# Reshaping a nanobody against a bleomycin resistance protein

The starting design was a 114-residue nanobody that sat against the β-strands of a bacterial bleomycin resistance protein, touching them with all three of its CDR loops. All structures and effects described here were computed, not measured in an experiment.

Target sequence: MTETFTAVPILRIFDEATALAFYRDFLGFVIDWRHQTGDQGPVYLQISRNGMRLHLTGHHGDCTPGSTVFVAATGLAAYHADLTAKDYPFNRPGLEPAPWGGMVMEVTDPFANRLRFWEEETQK

Starting nanobody: DVQLQESGGGLVQAGGSLRLSCAASGSISSLLLLGWWRQAPGKEREFVARINNEGDIELADSVKGRFTISIDSAENTLALQMNRLKPEDTAVYYCFAENFLQYWGQGTQVTVSS

A model of the two together, with the target as the first chain:
């Protein structure tokens, strides 16, 4: 093993409480750590679920909103059922066949960022 | 580069207690997430406890009410107090820290005899 790289997507947010209602309370991510510039400055946090790590940034220059993260997944139908059972208003995600095979669930956060979960076809 | 060194492992009878410590080479207050993971023979490494820079504590369900995680800023150490130990707690316990990079200790053996 010569090089080791680990990528962590950074997503732009504009309101921490709104972001946590979506990522923590709806999607079931946990907050790993949090940093805030000064008492009232932009926040920067790491969230995770089942080994997937994301950074959420309130900093203007870190990234633009509207990014999409592709997430290879297993157990997607059960996760979709869990999300559908929750009392999160509006924008409930569908679980649809992908044109290239497998199943896709795309969720859009309040800032137009998207997580595109995909699960490979299970053999019969 | 942060180096972590565990201590306090050993052999203990079921129902007993142990206290693990983890010393860090840099200031422990500059780390964003600190914790303990464990690995029993033939099993995957599993989460035990963590504390973040906001003071939020999370414990695995299997250890809630028995284990306590804490930071001693004066001694620059992370501690895990393990009470009412069970044979199922037998594992190598690893100190974990994160500040954008993830750091692991070498591990300390905890063995709980019946």
């Amino acid at each position: 093993m010569t090089e080791t790289f680990t990528a962590v997507p950074i997503l732009r947010i504009f309101d921490e409480a709104t972001a946590l209602a979506f990522y923590r309370d709806f999607l079931g991510f946990v907050i790993d750590w949090r940093h805030q510039t000064g008492d009232q400055g932009p926040v920067y946090l790491q969230i995770s679920r089942n080994g997937m790590r994301l950074h959420l940034t309130g900093h203007h220059g870190d990234c633009t909103p509207g990014s999409t993260v592709f997430v290879a997944a297993t157990g997607l139908a059960a996760y979709h059922a869990d999300l559908t059972a929750k009392d999160y208003p509006f924008n409930r995600p569908g679980l649809e066949p992908a044109p290239w095979g497998g199943m896709v669930m795309e969720v859009t956060d309040p800032f137009a960022n998207r997580l595109r979960f995909w699960e490979e076809e299970t053999q019969k | 580069d942060v180096q972590l060194q565990e201590s306090g492992g050993g052999l203990v009878q079921a129902g007993g207690s142990l206290r693990l410590s983890c010393a860090a080479s840099g200031s422990i207050s500059s780390l964003l997430l600190l914790g303990w993971w464990r690995q029993a023979p033939g099993k995957e490494r599993e989460f035990v406890a963590r504390i973040n820079n906001e003071g939020d504590i999370e414990l695995a369900d299997s250890v809630k009410g028995r284990f306590t995680i804490s930071i001693d800023s004066a001694e620059n150490t992370l501690a895990l107090q393990m009470n009412r130990l069970k044979p199922e707690d037998t594992a190598v316990y690893y100190c974990f820290a994160e500040n954008f990079l993830q750091y692991w200790g070498q591990g300390t053996q905890v063995t709980v005899s019946s």

Residues are numbered sequentially along each chain, without an antibody numbering scheme.

In CDR1, L32 rested against target W33, and L33 against target D32. In CDR2, R50, N52 and N53 hydrogen-bonded to the backbone of target I31, D32 and R34, respectively. Salt bridges joined binder R50 to target D32 and binder E54 to target R34. In CDR3, E98 hydrogen-bonded to target W33 and Q46 and paired with the charge of target R53, while F100 lay against target W33 and H55.

A script chose the replacements, applying each step to the current lead, the best design up to that point.

## Step 1: R50I/F100S

With R50I/F100S, predicted binding was much weaker. The replacements removed the charge that paired with target D32 and the ring that met target W33 and H55. Either loss could have been responsible, and the variant could not be placed reliably on the target.

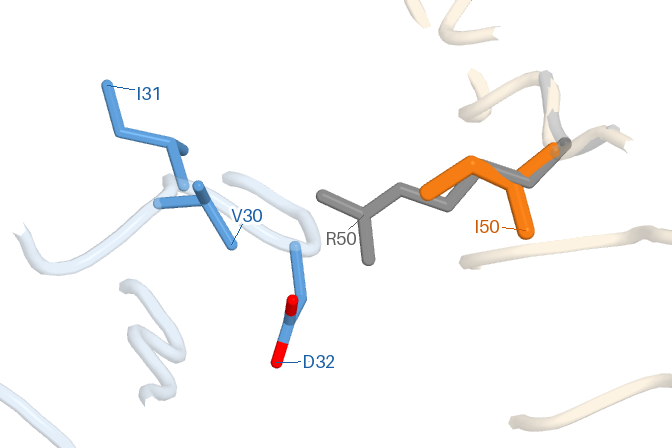
R50I overlaid on the earlier pose, with the old side chain in gray, the new one in orange and target V30, I31 and D32 in blue. Dashes in these pictures mark polar contacts in a single prediction; some don't hold up in repeat predictions, and the text doesn't count them.

## Step 2: R50V/E54D

R50V/E54D sharply reduced predicted binding. Valine could not reproduce the arginine's salt bridge to target D32, and aspartate offered target R34 the same charge as glutamate with less reach. No dependable pose emerged to show which mattered more.

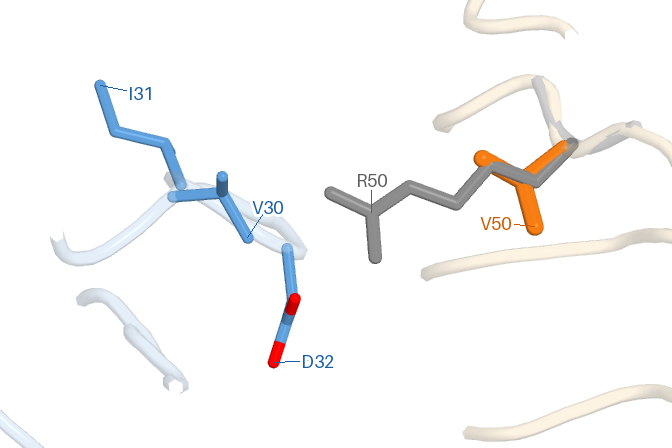
R50V superimposed on the earlier pose, beside target V30, I31 and D32.

## Step 3: N99W

Predicted binding was weaker after N99W. Binder N99 had made no consistent contact with the target, so lost contacts did not explain the result. The large indole ring may have been hard to accommodate, though the variant's placement was too uncertain to tell.

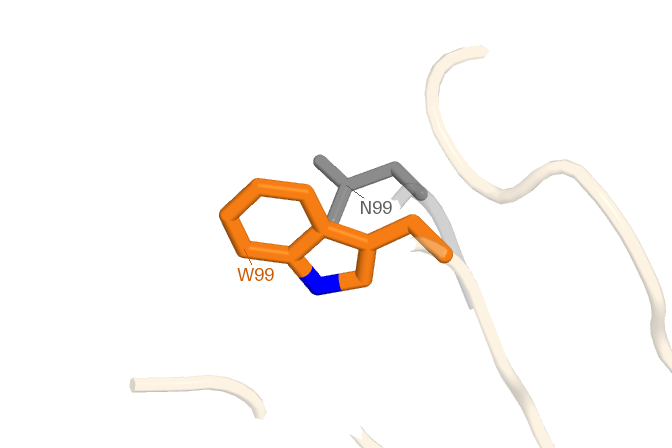
N99W, with no target residue near enough to be drawn.

## Step 4: L33I/N52D

The pair L33I/N52D greatly reduced predicted binding. Both original residues had touched target D32, and the variant had no trustworthy pose. An aspartate near that acidic residue could have been repelled, although isoleucine's different branching may also have contributed.

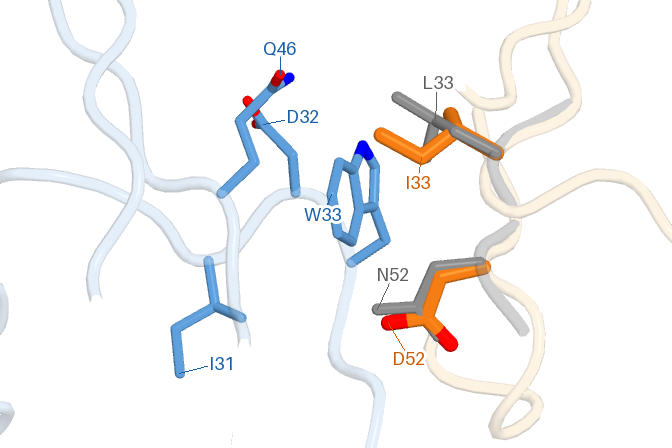
L33I/N52D laid over the earlier pose, with target I31, D32, W33 and Q46.

## Step 5: N52I

N52I alone made predicted binding far weaker. The asparagine had hydrogen-bonded to the backbone of target D32 and touched target W33, whereas the variant found no convincing position. Isoleucine is similar in size but has no polar group, which suggested that the amide mattered here.

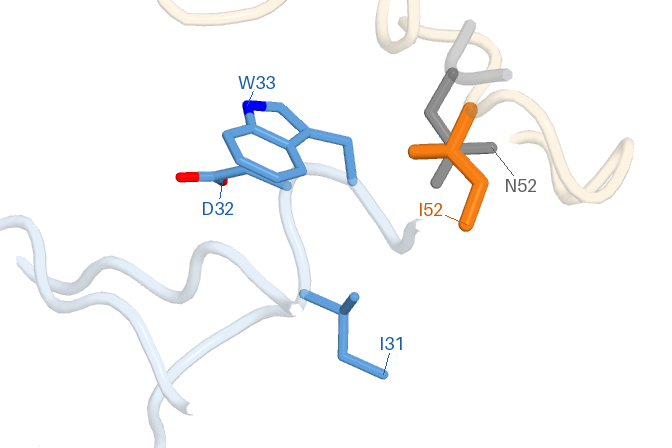
N52I beside target I31, D32 and W33.

## Step 6: L33N/R50L

Predicted binding fell steeply with L33N/R50L. Target D32 had been held by both the binder's L33 and its R50, and no reliable complex was modelled without them. As in the earlier R50 replacements, losing the positive charge was a plausible cause, but the accompanying change prevented a clean attribution.

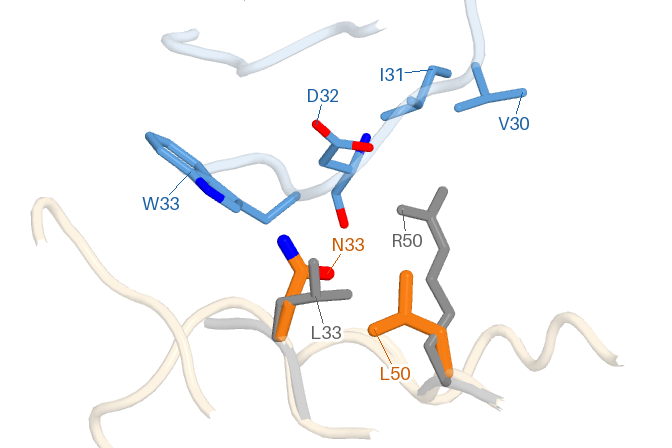
L33N/R50L placed on the earlier pose, near target V30, I31, D32 and W33.

## Step 7: L32F/L33S

L32F/L33S reduced predicted binding, so the starting design remained the current lead. The leucines had supplied nonpolar contact with target W33 and D32. Phenylalanine may have been too bulky or serine too small, but the variant's position was unresolved.

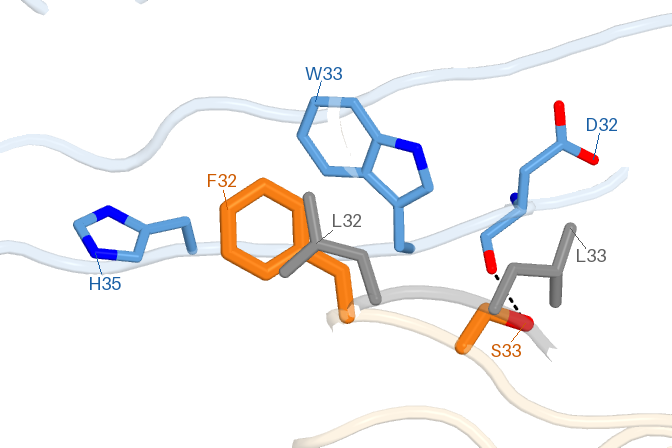
L32F/L33S with target D32, W33 and H35.

## Step 8: E98D/F100W

E98D/F100W improved predicted binding, and both replacements were carried forward. Binder W100 kept the phenylalanine's contacts with target W33 and H55 and also reached target Y44, consistent with a larger ring covering more of this aromatic patch.

Binder D98 retained the hydrogen bonds to target W33 and Q46, but in this model it lacked the salt bridge to target R53 and sat near the like charge of target D32. Binder N52 also lost its bond to the backbone of target D32. The pair evidently outweighed these apparent costs, though neither replacement could be credited alone.

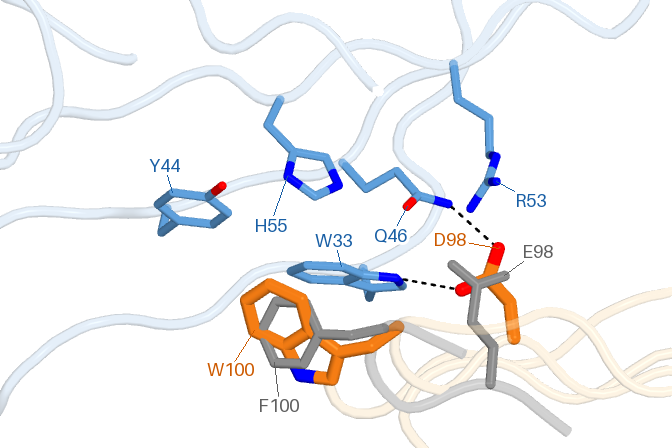
E98D/F100W among target W33, Y44, Q46, R53 and H55.

## Step 9: L32P

Predicted binding was stronger with L32P, which joined E98D/F100W in the current lead. Proline touched target W33 as leucine had, and the differences lay elsewhere: binder N52 gained a hydrogen bond to the backbone of target I31, while binder E54 lost its salt bridge to target R34. Proline is compact and restricts the backbone, so it may have altered how the loops settled.

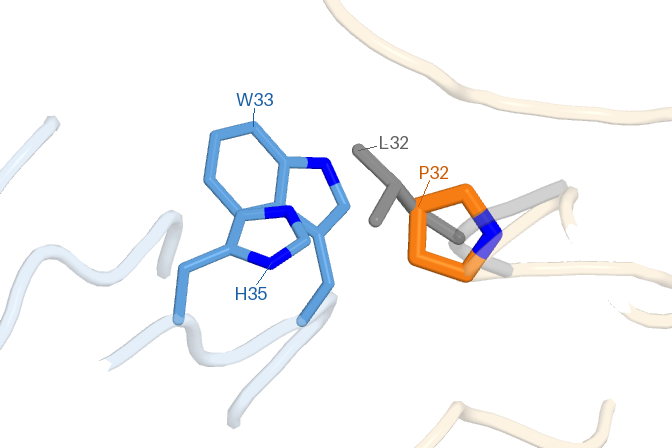
L32P next to target W33 and H35.

## Step 10: R50L/Q102Y

R50L/Q102Y left predicted binding much weaker. In the current lead, binder R50 still engaged target I31 and D32, and binder Q102 leaned against target R53. The variant had no credible pose. Tyrosine may have fitted poorly, but every variant lacking R50 had suffered a large drop, pointing to the arginine as the shared cause.

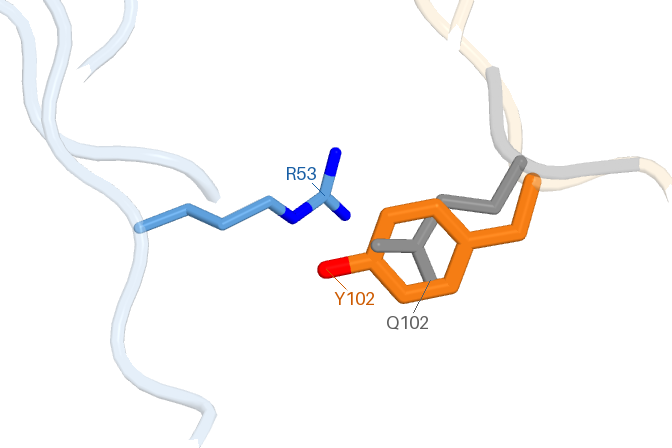
Q102Y overlaid on the earlier pose, beside target R53.

## Step 11: D98Q/W100F

Predicted binding was greatly reduced by D98Q/W100F. In the current lead, binder D98 had a salt bridge to target R53 alongside its hydrogen bonds. Glutamine removed that charge, and phenylalanine restored the smaller ring that had not reached target Y44. Both changes may have hurt, but the new contacts could not be modelled with confidence.

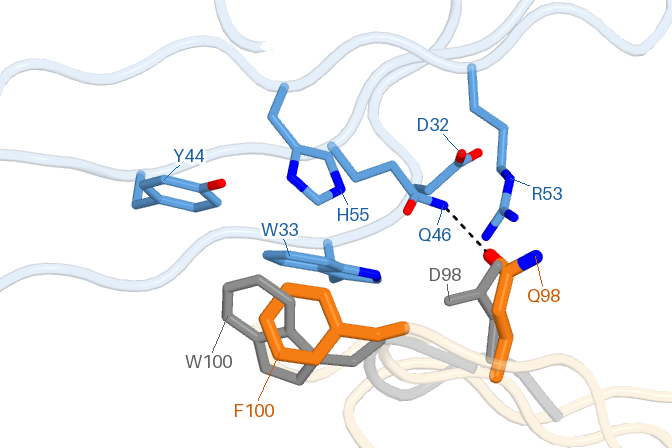
D98Q/W100F with target D32, W33, Y44, Q46, R53 and H55.

## Step 12: N99W

N99W, now made on the lead carrying L32P/E98D/F100W, sharply weakened predicted binding. Unlike the asparagine, the tryptophan made contact with target W33, but neighboring binder D98 lost its hydrogen bond to that same residue. The added ring seemed to have displaced a more valuable polar interaction.

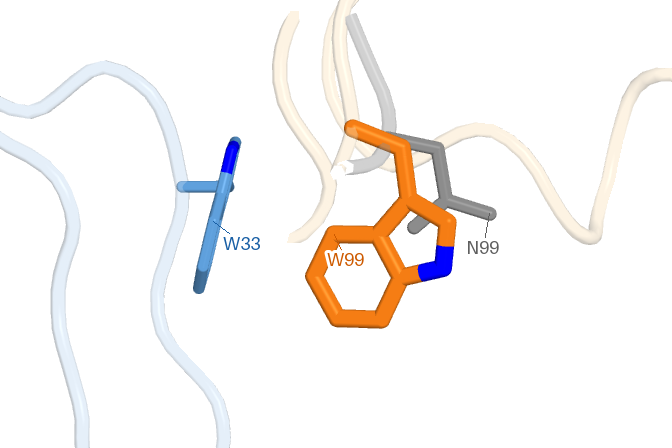
N99W beside target W33.

## Step 13: P32T

With P32T, predicted binding was reduced. Threonine and proline both lay against target W33, so the contacts did not explain the difference. A change in the shape or flexibility of CDR1 was one possibility.

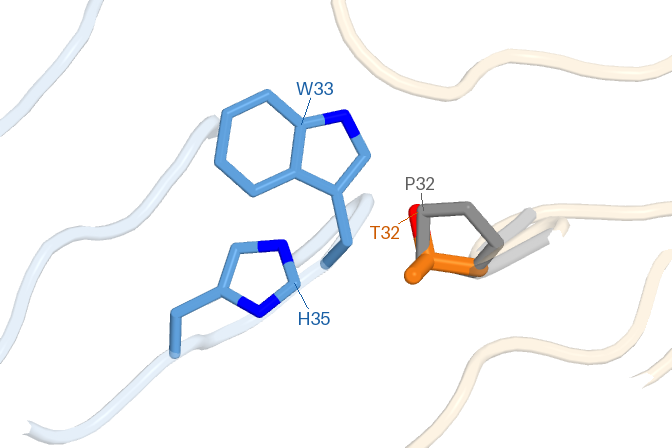
P32T near target W33 and H35.

## Step 14: N53L

N53L produced a large drop in predicted binding. The asparagine had touched target W33 and hydrogen-bonded to the backbone of target R34. Leucine held no lasting contact, and binder E54 came away from target R34 too. The amide probably helped fasten this part of CDR2 to the strand in a way that a hydrocarbon side chain could not.

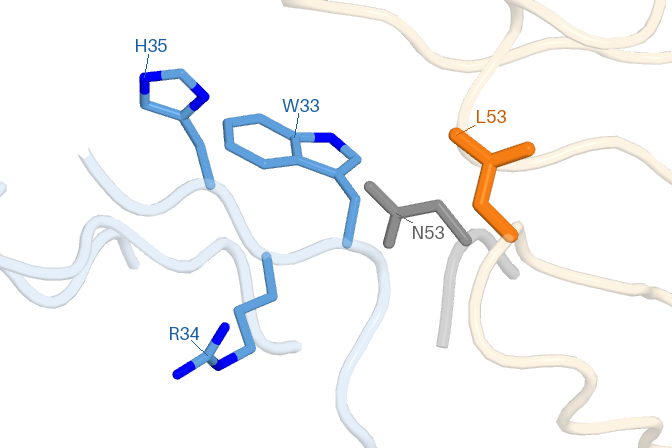
N53L with target W33, R34 and H35.

## Step 15: D98E

Predicted binding was far weaker after the reversion D98E. Glutamate kept the links to target Q46 and R53 but lost the hydrogen bond to target W33, and binder Q102 lost contact with target R53. Binder N52 gained contact with target D32 and binder E54 recovered its salt bridge to target R34, yet these did not compensate.

Because the charge was unchanged, this step isolated side-chain length. Alongside binder P32 and W100, the shorter acid appeared to position its carboxylate better.

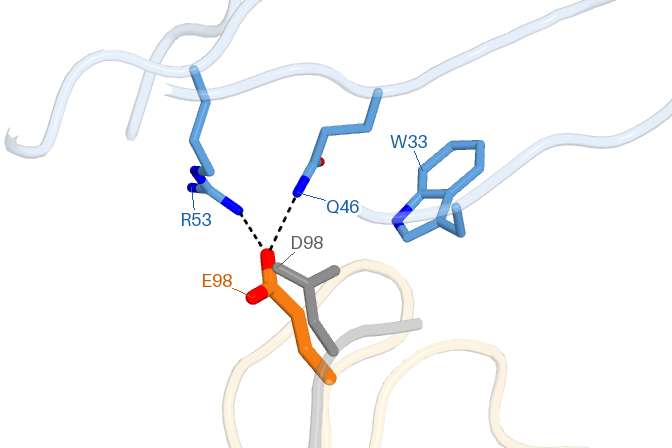
D98E among target W33, Q46 and R53.

## Step 16: N52D

N52D on its own greatly reduced predicted binding. The hydrogen bond to the backbone of target I31 disappeared, and the aspartate only grazed target D32. Binder N53 and E54 lost their holds on target R34, although binder D98 gained contact with target W33.

Aspartate, like the isoleucine tried earlier, lacks asparagine's side-chain hydrogen-bond donor, which could account for both results. Repulsion from target D32 may have added to the cost.

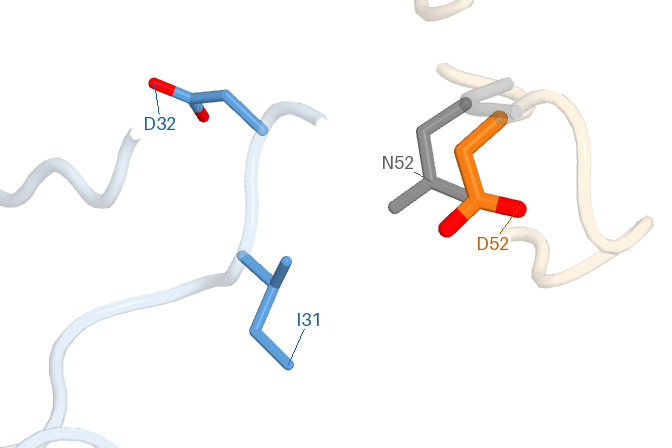
N52D beside target I31 and D32.

## Step 17: P32G/N99W

P32G/N99W improved predicted binding and became the current lead. Where proline had rested on target W33, glycine only brushed target D32 and W33. Binder W99 lay against target W33 and H35, and this time binder D98 kept its hydrogen bond to target W33.

N99W had weakened predicted binding when binder position 32 held leucine or proline, so removing that side chain plausibly gave the indole room or let the loops adjust. P32G was never tried alone, leaving its own contribution unknown.

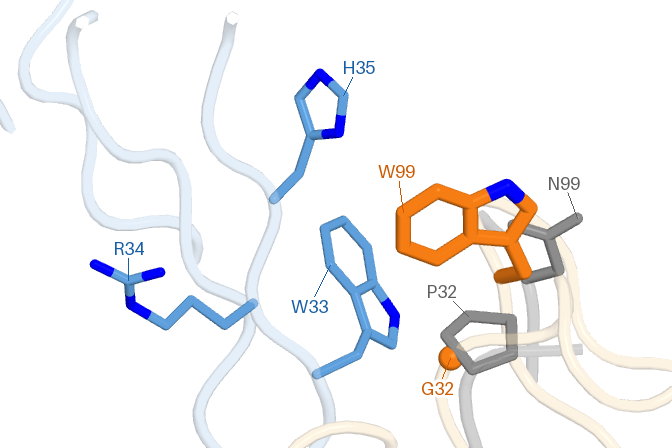
P32G/N99W with target W33, R34 and H35.

## The resulting design: L32G/E98D/N99W/F100W

The best design came from step 17 and carried L32G/E98D/N99W/F100W relative to the start. Its predicted binding was much stronger than that of the starting nanobody, and its interface was modelled with confidence.

Final nanobody: DVQLQESGGGLVQAGGSLRLSCAASGSISSLGLLGWWRQAPGKEREFVARINNEGDIELADSVKGRFTISIDSAENTLALQMNRLKPEDTAVYYCFADWWLQYWGQGTQVTVSS

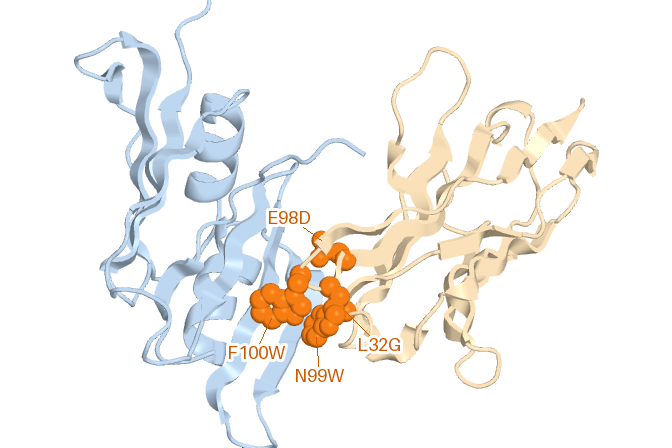
The whole final complex, with the target in pale blue, the binder in pale orange and the side chains that differ from the start as orange spheres.

## What this target wants from a binder

Along the target strand from I31 to R34, the predictions favored a polar CDR2. Asparagines at binder positions 52 and 53 bonded to the backbone, and single replacements supported keeping both. Arginine at binder position 50 complemented target D32, although it was only ever replaced together with another residue. The same caveat applied to binder L33, E54 and Q102, which touched target D32, R34 and R53, respectively.

Around target W33, the predictions favored a short acid followed by large aromatic rings. Binder D98 linked target W33, Q46 and R53 despite the nearby charge of target D32, and binder W100 covered target W33, Y44 and H55. Binder W99 extended the contact to target H35, but was favored only together with glycine at binder position 32.

The predictions argued against hydrophobic replacements at binder positions 50, 52 and 53, an acid at 52, and a longer side chain at 98 in the optimized loop. They also disfavored extra bulk that gained contact with target W33 at the expense of its hydrogen bond to binder D98.